User: The target is a Fic family protein from Pseudomonadota, possibly a single domain of it.

Target sequence: MADILHKQPGLVDYCQTPRTRAELQAFCGLHDREHFRKSLLKPLLDAGWLQRTLPDKPNSPNQRYFLKKEYNP

Starting nanobody sequence: EVQLVESGGGLVQPGGSLRLSCAASGYTFSTYVNGWYRQAPGKGREFVAAILTSGSTVYADSVKGRFTISRDNSKNTVYLQMNSLRAEDTAVYYCAADESYYDGPTYWGQGTQVTVSS

A model of the two together, with the target as the first chain:
Amino acid sequence: MADILHKQPGLVDYCQTPRTRAELQAFCGLHDREHFRKSLLKPLLDAGWLQRTLPDKPNSPNQRYFLKKEYNP
Amino acid sequence: EVQLVESGGGLVQPGGSLRLSCAASGYTFSTYVNGWYRQAPGKGREFVAAILTSGSTVYADSVKGRFTISRDNSKNTVYLQMNSLRAEDTAVYYCAADESYYDGPTYWGQGTQVTVSS
């Protein structure tokens, strides 16, 4: 988890506002949606770093994510 | 046993205000992320506000500037001050607690109804 956040400087500050999947992907500079989801989004969600704003509808196109853990590099 | 009990809901006119409270017990209050979610009829629960263990706050865009989440650790209580209420804020409001180890809140309250209608 810390390796992902280390490779993406500024992501912690960016996610203090709920962001869509597309906004996060663009911020990280990853062009392949599936690669982004598997290598960054899913690991951060599984480790509890990110929180979904629509927890009952995980695949909603209106889903946003915000950072819920404190990261101290 | 973790328990979350919401209060402060009611009927209010558009433009009005309400303050929700969430009394928490059965856990070390300061080690959890606390939040408010809401559920309108026929919809899933949606995020409203969270207060992190650091005290930092996060808001859904739809409520930013109108709602304020706060926490009193000495009373094990989380508050949601709701101002400038609108009809679309009508929902059951749920308090939630999240251990920060998992995707999603770990504990939910039973909910308190907020109705904004003239």

All structures here are computer models, and the binding effects are predicted from them rather than measured.

The first step is Y59→L + P105→N in the binder, numbering sequentially along each chain. Is it predicted to weaken binding, as my colleague thinks?

Advisor: Yes, predicted binding is far weaker. Binder Y59 in CDR2 only grazes target P18, as does P105 in CDR3 with target Q51, yet the variant cannot be placed reliably. Such light contacts do not explain the loss.

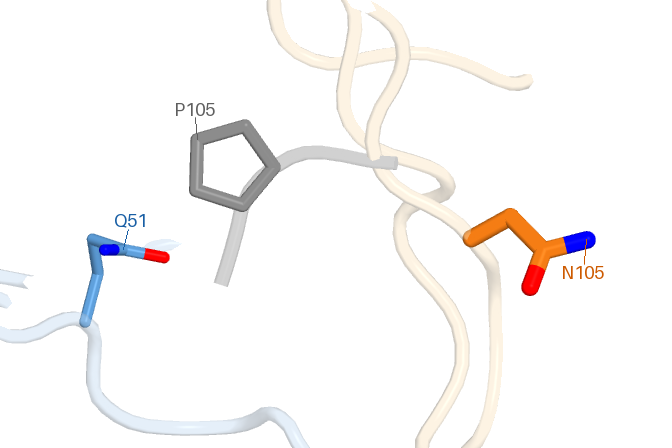
P105→N near target Q51, overlaid on the earlier pose, with the old side chain gray, the new one orange and target residues blue. Here and below, any dashes link polar atoms that lie close in one sampled model; some don't hold up in repeat predictions, and the text doesn't count them.

User: What is the expected outcome of S100→P?

Advisor: Binding is expected to diminish. Binder S100 in CDR3 rests against target K69 and shares a backbone hydrogen bond with it. With proline, no convincing binding mode emerges. Its ring restricts the backbone and removes the amide hydrogen, and either effect could disturb this loop.

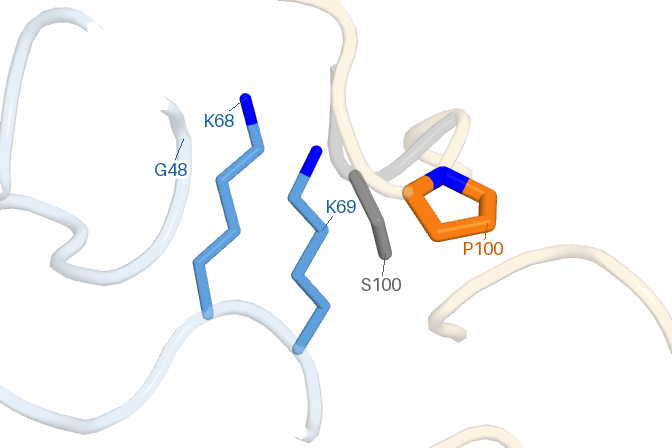
S100→P with target G48, K68 and K69.

User: Does A50→P + S54→T + Y101→P make a better or a worse binder?

Advisor: A much worse one, by prediction. In CDR2, binder A50 lies against target F66 and S54 hydrogen-bonds to target E70, while Y101 in CDR3 skims target D46, A47 and K69. The variant has no dependable pose. The prolines may distort the backbone, but no single mutation can be blamed.

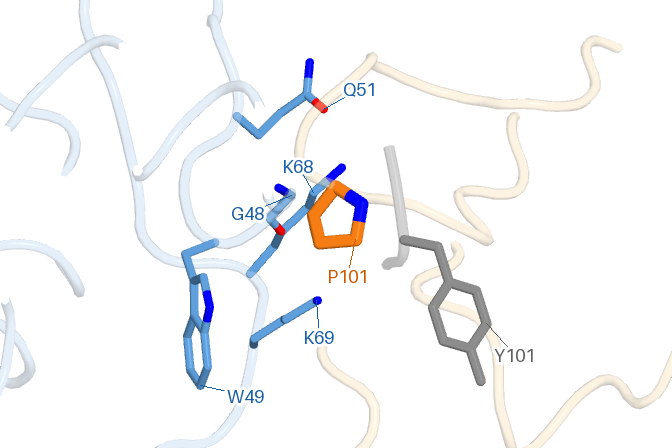
Y101→P overlaid on the earlier pose, near target G48, W49 and K69.

User: Would L52→T + Y59→W count as affinity maturation?

Advisor: No, predicted affinity erodes sharply. Binder L52 in CDR2 leans on target K68, and Y59 lightly touches target P18; afterward, the complex is uncertain. Threonine may be too short to cover the lysine's hydrocarbon stem, or tryptophan too bulky for its site.

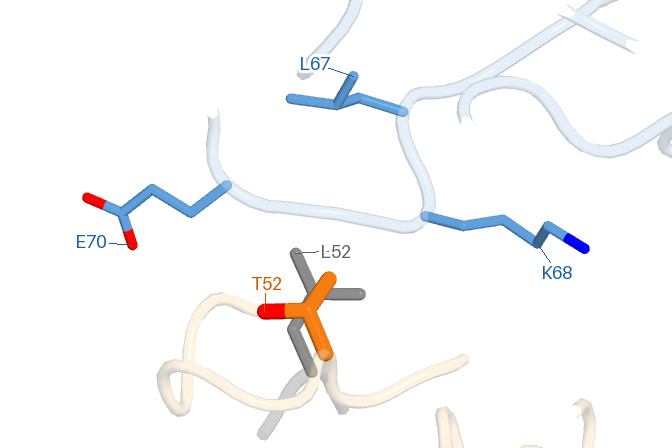
L52→T with target L67, K68 and E70.

User: Would ordering S54→L + S100→R + Y102→Q give me a better binder?

Advisor: Yes, it is predicted to be far better, and it becomes the working design. Binder L54 stays against target E70, with a backbone hydrogen bond replacing serine's bond. R100 gives up the hold on target K69 and only brushes target G48 and K68, while Q102 keeps the backbone bond to target K68.

Nearby, binder L52 gains packing against target E70, and binder T53 gains hydrogen bonds to it. A closer fit of CDR2 around this glutamate may explain the gain, though the mutations cannot be credited separately.

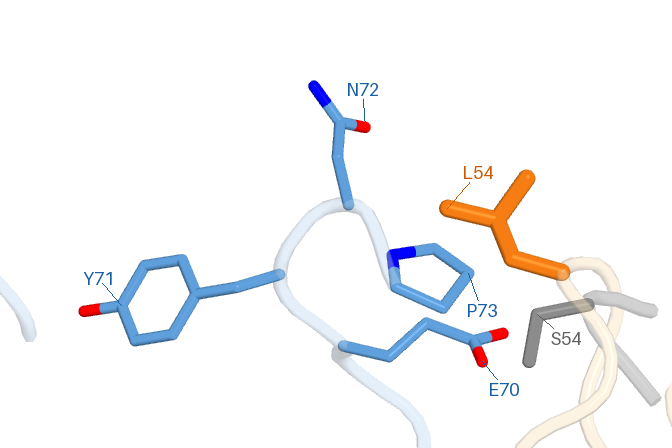
S54→L with target E70, Y71 and N72.

User: My colleague expects L54→R to bind more poorly than the working design. Is that so?

Advisor: No, it is predicted to bind more strongly and is carried forward. Arginine keeps leucine's packing and backbone hydrogen bond with target E70, and also reaches target N72, touching it and hydrogen-bonding to it. Binder V58 picks up target Q16 too. A long side chain tipped with hydrogen-bond donors seems to suit this polar target loop.

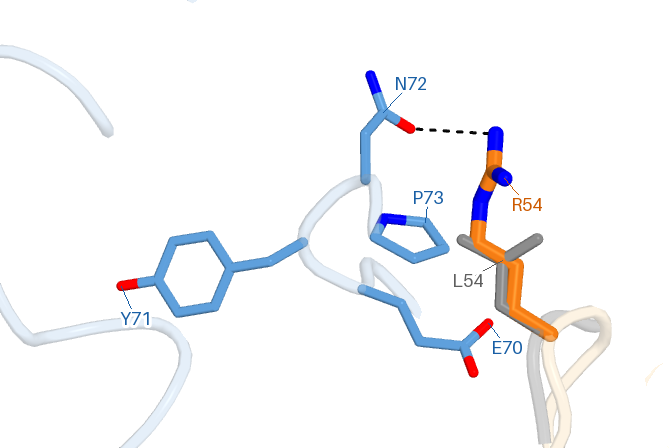
L54→R with target E70, Y71 and N72.

User: What should I expect from V58→A + D98→E + Y101→S?

Advisor: The prediction is greatly diminished binding. Binder V58 sits against target Q16, P18 and F66, D98 forms a salt bridge with target K68, and Y101 rests on target W49. The variant finds no reliable placement. Alanine and serine remove packing surface, while glutamate moves the charge outward; any of these could contribute.

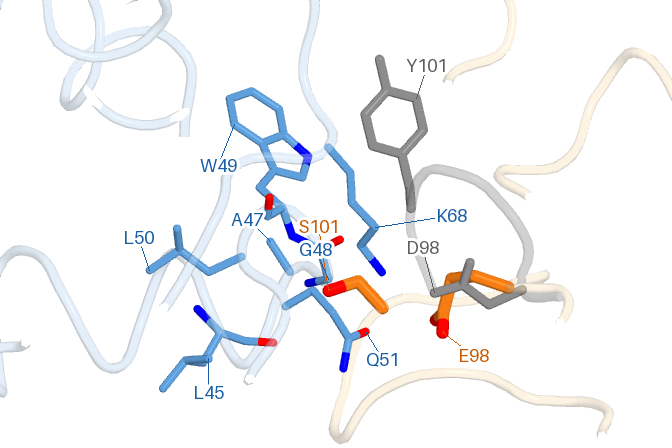
Y101→S and D98→E overlaid on the earlier pose, near target W49, Q51 and K68.

User: Is the binder better or worse with G55→K + Y101→R?

Advisor: Better, according to the prediction, and both mutations join the working design. Binder G55 has a backbone hydrogen bond to target E70, which K55 hardly touches. R101 trades tyrosine's packing on target W49 for glancing contact with target D46, A47 and G48.

Elsewhere, binder R100 settles against target K68 and D103 against target L45, while binder V33 and Q102 loosen on target K68 and V58 leaves target Q16. These mixed changes do not clearly explain the gain. Added positive charge near target E70 and D46 may help.

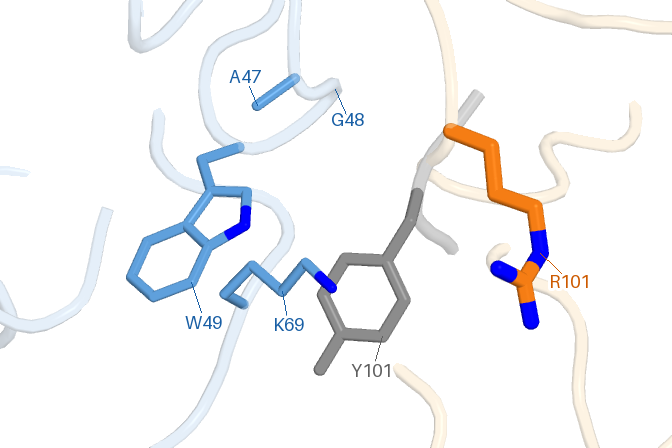
Y101→R with target A47, G48, W49 and K69.

User: Does V33→I + S56→V + D98→R mature affinity?

Advisor: No, computed affinity falls steeply. Binder V33 in CDR1 grazes target K68, S56 hydrogen-bonds to target E70, and D98 pairs with the charge of target K68. No trustworthy pose remains. Valine removes the serine hydroxyl and arginine puts a positive charge beside the lysine, both plausible costs.

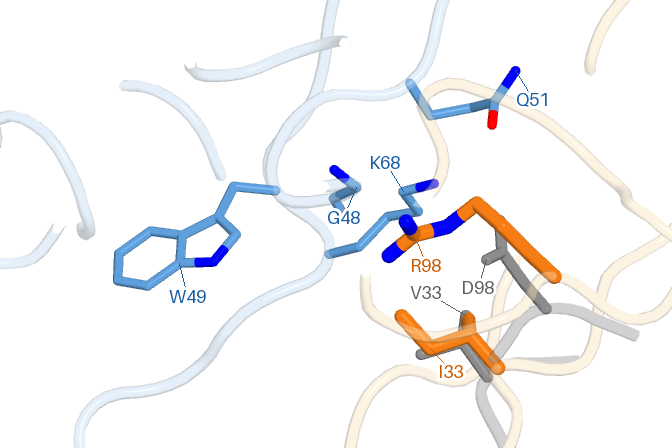
D98→R and V33→I overlaid on the earlier pose, near target W49, Q51 and K68.

User: Would I get a better binder by ordering D98→I?

Advisor: No, a far worse one is predicted. Binder D98 packs against target K68 and forms a salt bridge with it, whereas isoleucine contacts target Q51 instead. Binder R100 also loses its packing on target K68, and D103 its hold on target L45 and R52. New contacts from binder V33, Y37 and F47 do not compensate. This single mutation suggests that the aspartate anchors CDR3.

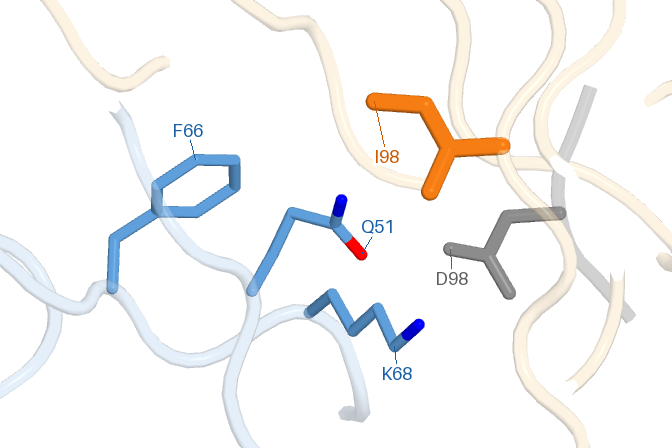
D98→I with target Q51, F66 and K68.

User: Is it true, as my colleague suspects, that D103→T weakens modelled binding?

Advisor: Yes, the predicted loss is large. Binder D103 in CDR3 lies against target L45, shares a backbone-to-backbone hydrogen bond with it and forms a salt bridge with target R52, despite sitting near the like charge of target D46. Threonine only packs against that D46. Binder Q102 regains its backbone bond to target K68, but R100 loses its packing there. The acid seems to be worth more than relief from the nearby repulsion.

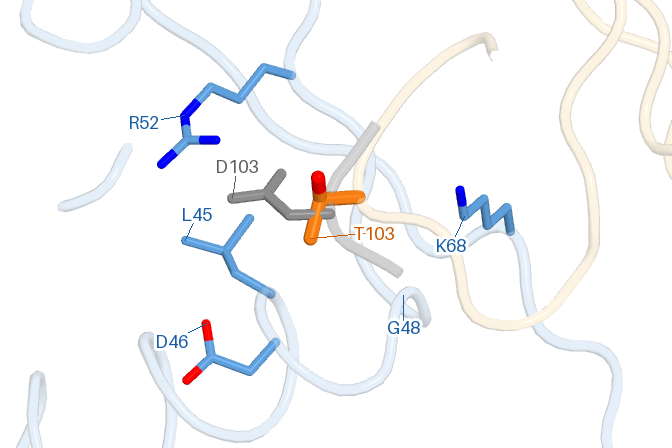
D103→T with target L45, D46 and R52.

User: What is the likely result of S56→D + D103→A?

Advisor: Binding is predicted to be much weaker. Binder S56 hydrogen-bonds to target E70 and D103 engages target L45 and R52, but the variant's placement is unresolved. Aspartate at 56 may repel the target glutamate, and alanine removes the charge at 103.

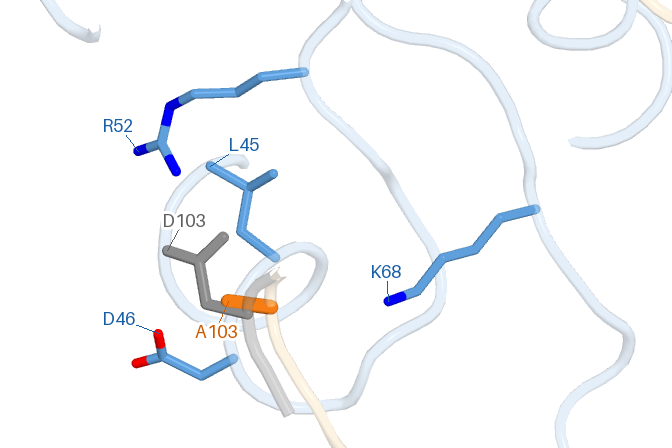
D103→A with target L45, D46 and R52.

User: How would you assess S56→D + D98→K, better or worse?

Advisor: Far worse in the prediction. The mutations replace the hydrogen-bond partner of target E70 and the salt-bridge partner of target K68, and no credible complex results. Each would face its target residue with a like charge, so either or both could be responsible.

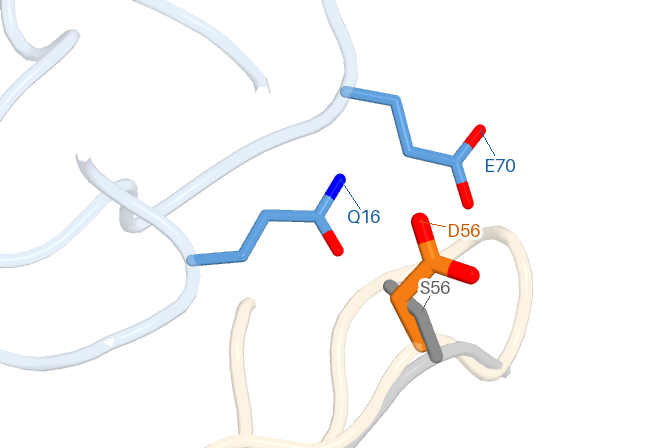
S56→D with target Q16 and E70.

User: Would Y59→F + D103→E be considered affinity-maturing?

Advisor: No, predicted affinity stays about flat, and the working design is unchanged. Binder F59 grazes target P18 just as tyrosine does. E103 remains near target D46 but lacks aspartate's contacts with target L45 and R52. Meanwhile, binder V58 gains packing on target Q16, and G104 a backbone hydrogen bond to target Q51. Those gains may compensate, or negative charge at 103 may matter more than the particular salt bridge.

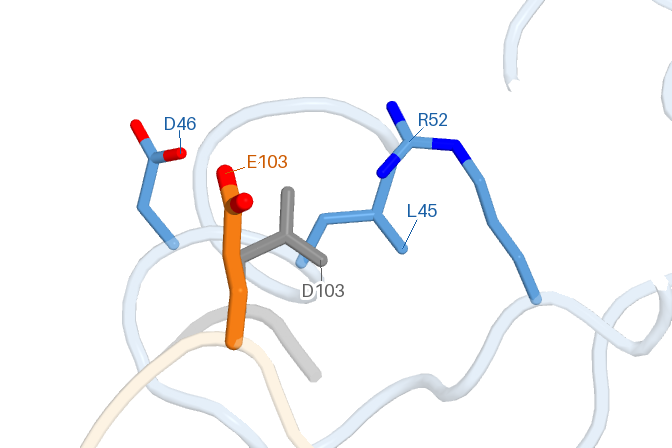
D103→E with target L45, D46 and R52.

User: Would ordering T53→N + R100→D improve on the binder I have now?

Advisor: No, a much worse binder is expected. Binder T53 hydrogen-bonds to target E70, which asparagine scarcely reaches. D100 exchanges arginine's packing on target K68 for a salt bridge with target K69, and binder G104 gains a backbone bond to target Q51. Apparently a new salt bridge need not repay the contacts given up alongside it.

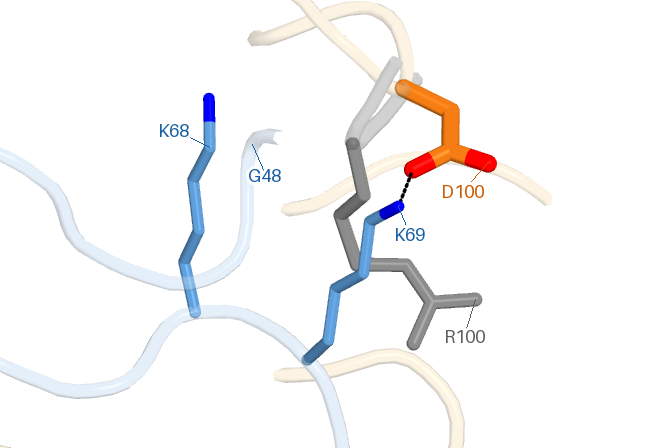
R100→D with target G48, K68 and K69.

User: My colleague predicts that R54→S binds more poorly than the working design. Do you agree?

Advisor: Yes, modelled binding is weaker. Serine still touches and hydrogen-bonds to target E70 but no longer reaches target N72, and binder S56 loses its bond to target E70. Binder Y37 gains a bond to target Q51 and R100 gains contact with target K69, without making up the difference. As with leucine, the comparison suggests that arginine's reach matters.

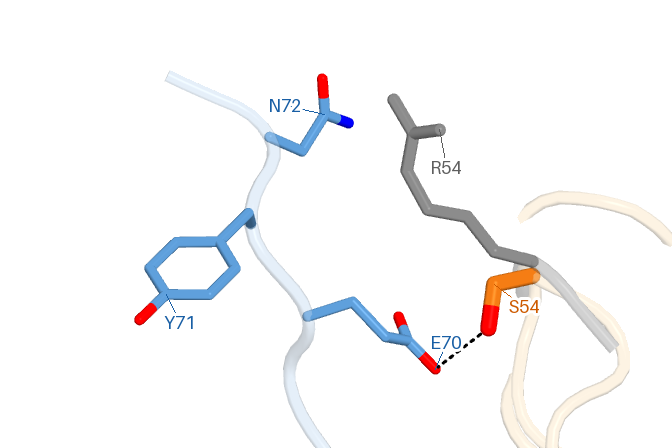
R54→S with target E70, Y71 and N72.

User: What outcome is expected for R100→Y + R101→S + Q102→L?

Advisor: A large drop in predicted binding. Binder Y100 covers target K69 as well as the K68 that arginine contacts. Where R101 and Q102 only skim the target, S101 makes a backbone hydrogen bond to target K68 and L102 lies against target D46 and A47. Binder D103, however, loses its packing on target L45 and moves away from target D46. That shift or the removal of positive charge may outweigh the gains; the contacts alone do not settle it.

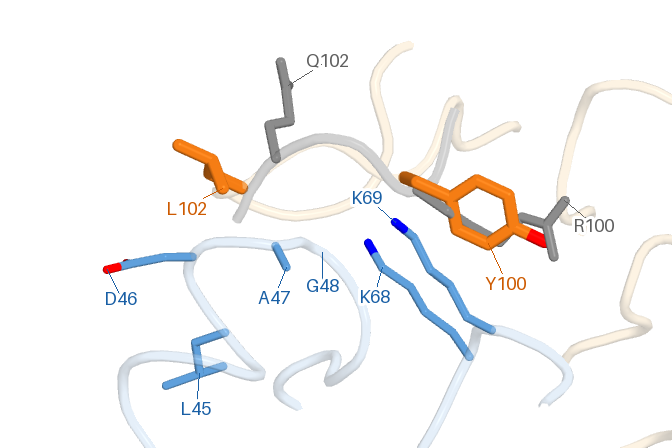
R100→Y and Q102→L with target D46, A47, K68 and K69.

User: Which design is best overall, and what does this target want from a binder?

Advisor: The best is the working design from step eight, carrying S54→R + G55→K + S100→R + Y101→R + Y102→Q. It is predicted to bind far better than the start, with a confidently modelled interface.

Final sequence: EVQLVESGGGLVQPGGSLRLSCAASGYTFSTYVNGWYRQAPGKGREFVAAILTRKSTVYADSVKGRFTISRDNSKNTVYLQMNSLRAEDTAVYYCAADERRQDGPTYWGQGTQVTVSS

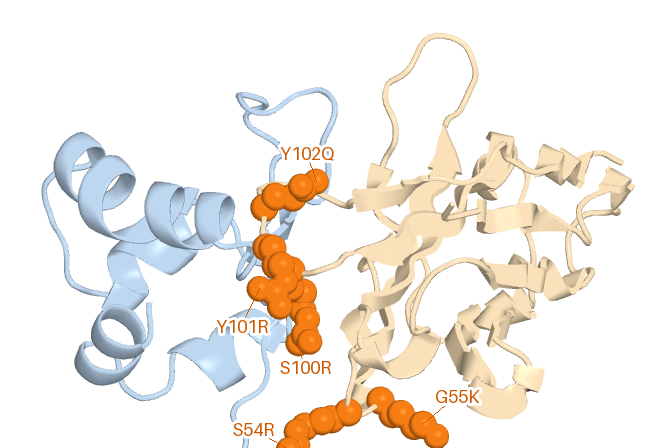
The whole final complex, with the target pale blue, the binder pale orange and side chains that differ from the start as orange spheres.

The predictions favor a CDR2 that surrounds target E70, with binder L52 supplying packing and T53 and S56 supplying hydrogen bonds, though those three are only changed alongside other positions. At binder 54, single mutations favor arginine, which reaches target N72, over leucine or serine.

In CDR3, they favor aspartate at 98 facing target K68 and an acid at 103, where aspartate meets target L45 and R52 and glutamate is tolerated together with Y59→F. Binder K55, R100, R101 and Q102 belong to favorable combinations, but their individual contributions are unknown.

The framework carries part of the interface too: binder Y37 rests on target P55, R45 forms a salt bridge with target D56, and F47 contacts target T53 and F66. These go unmutated, so the case for keeping them is structural. Binder A50 and V58 add nonpolar packing around target F66.

The predictions disfavor removing the acid at 98 or 103 and putting proline at 100. Less directly, they argue against prolines at 50 and 101, an acid at 56 facing target E70, and a base at 98 facing target K68.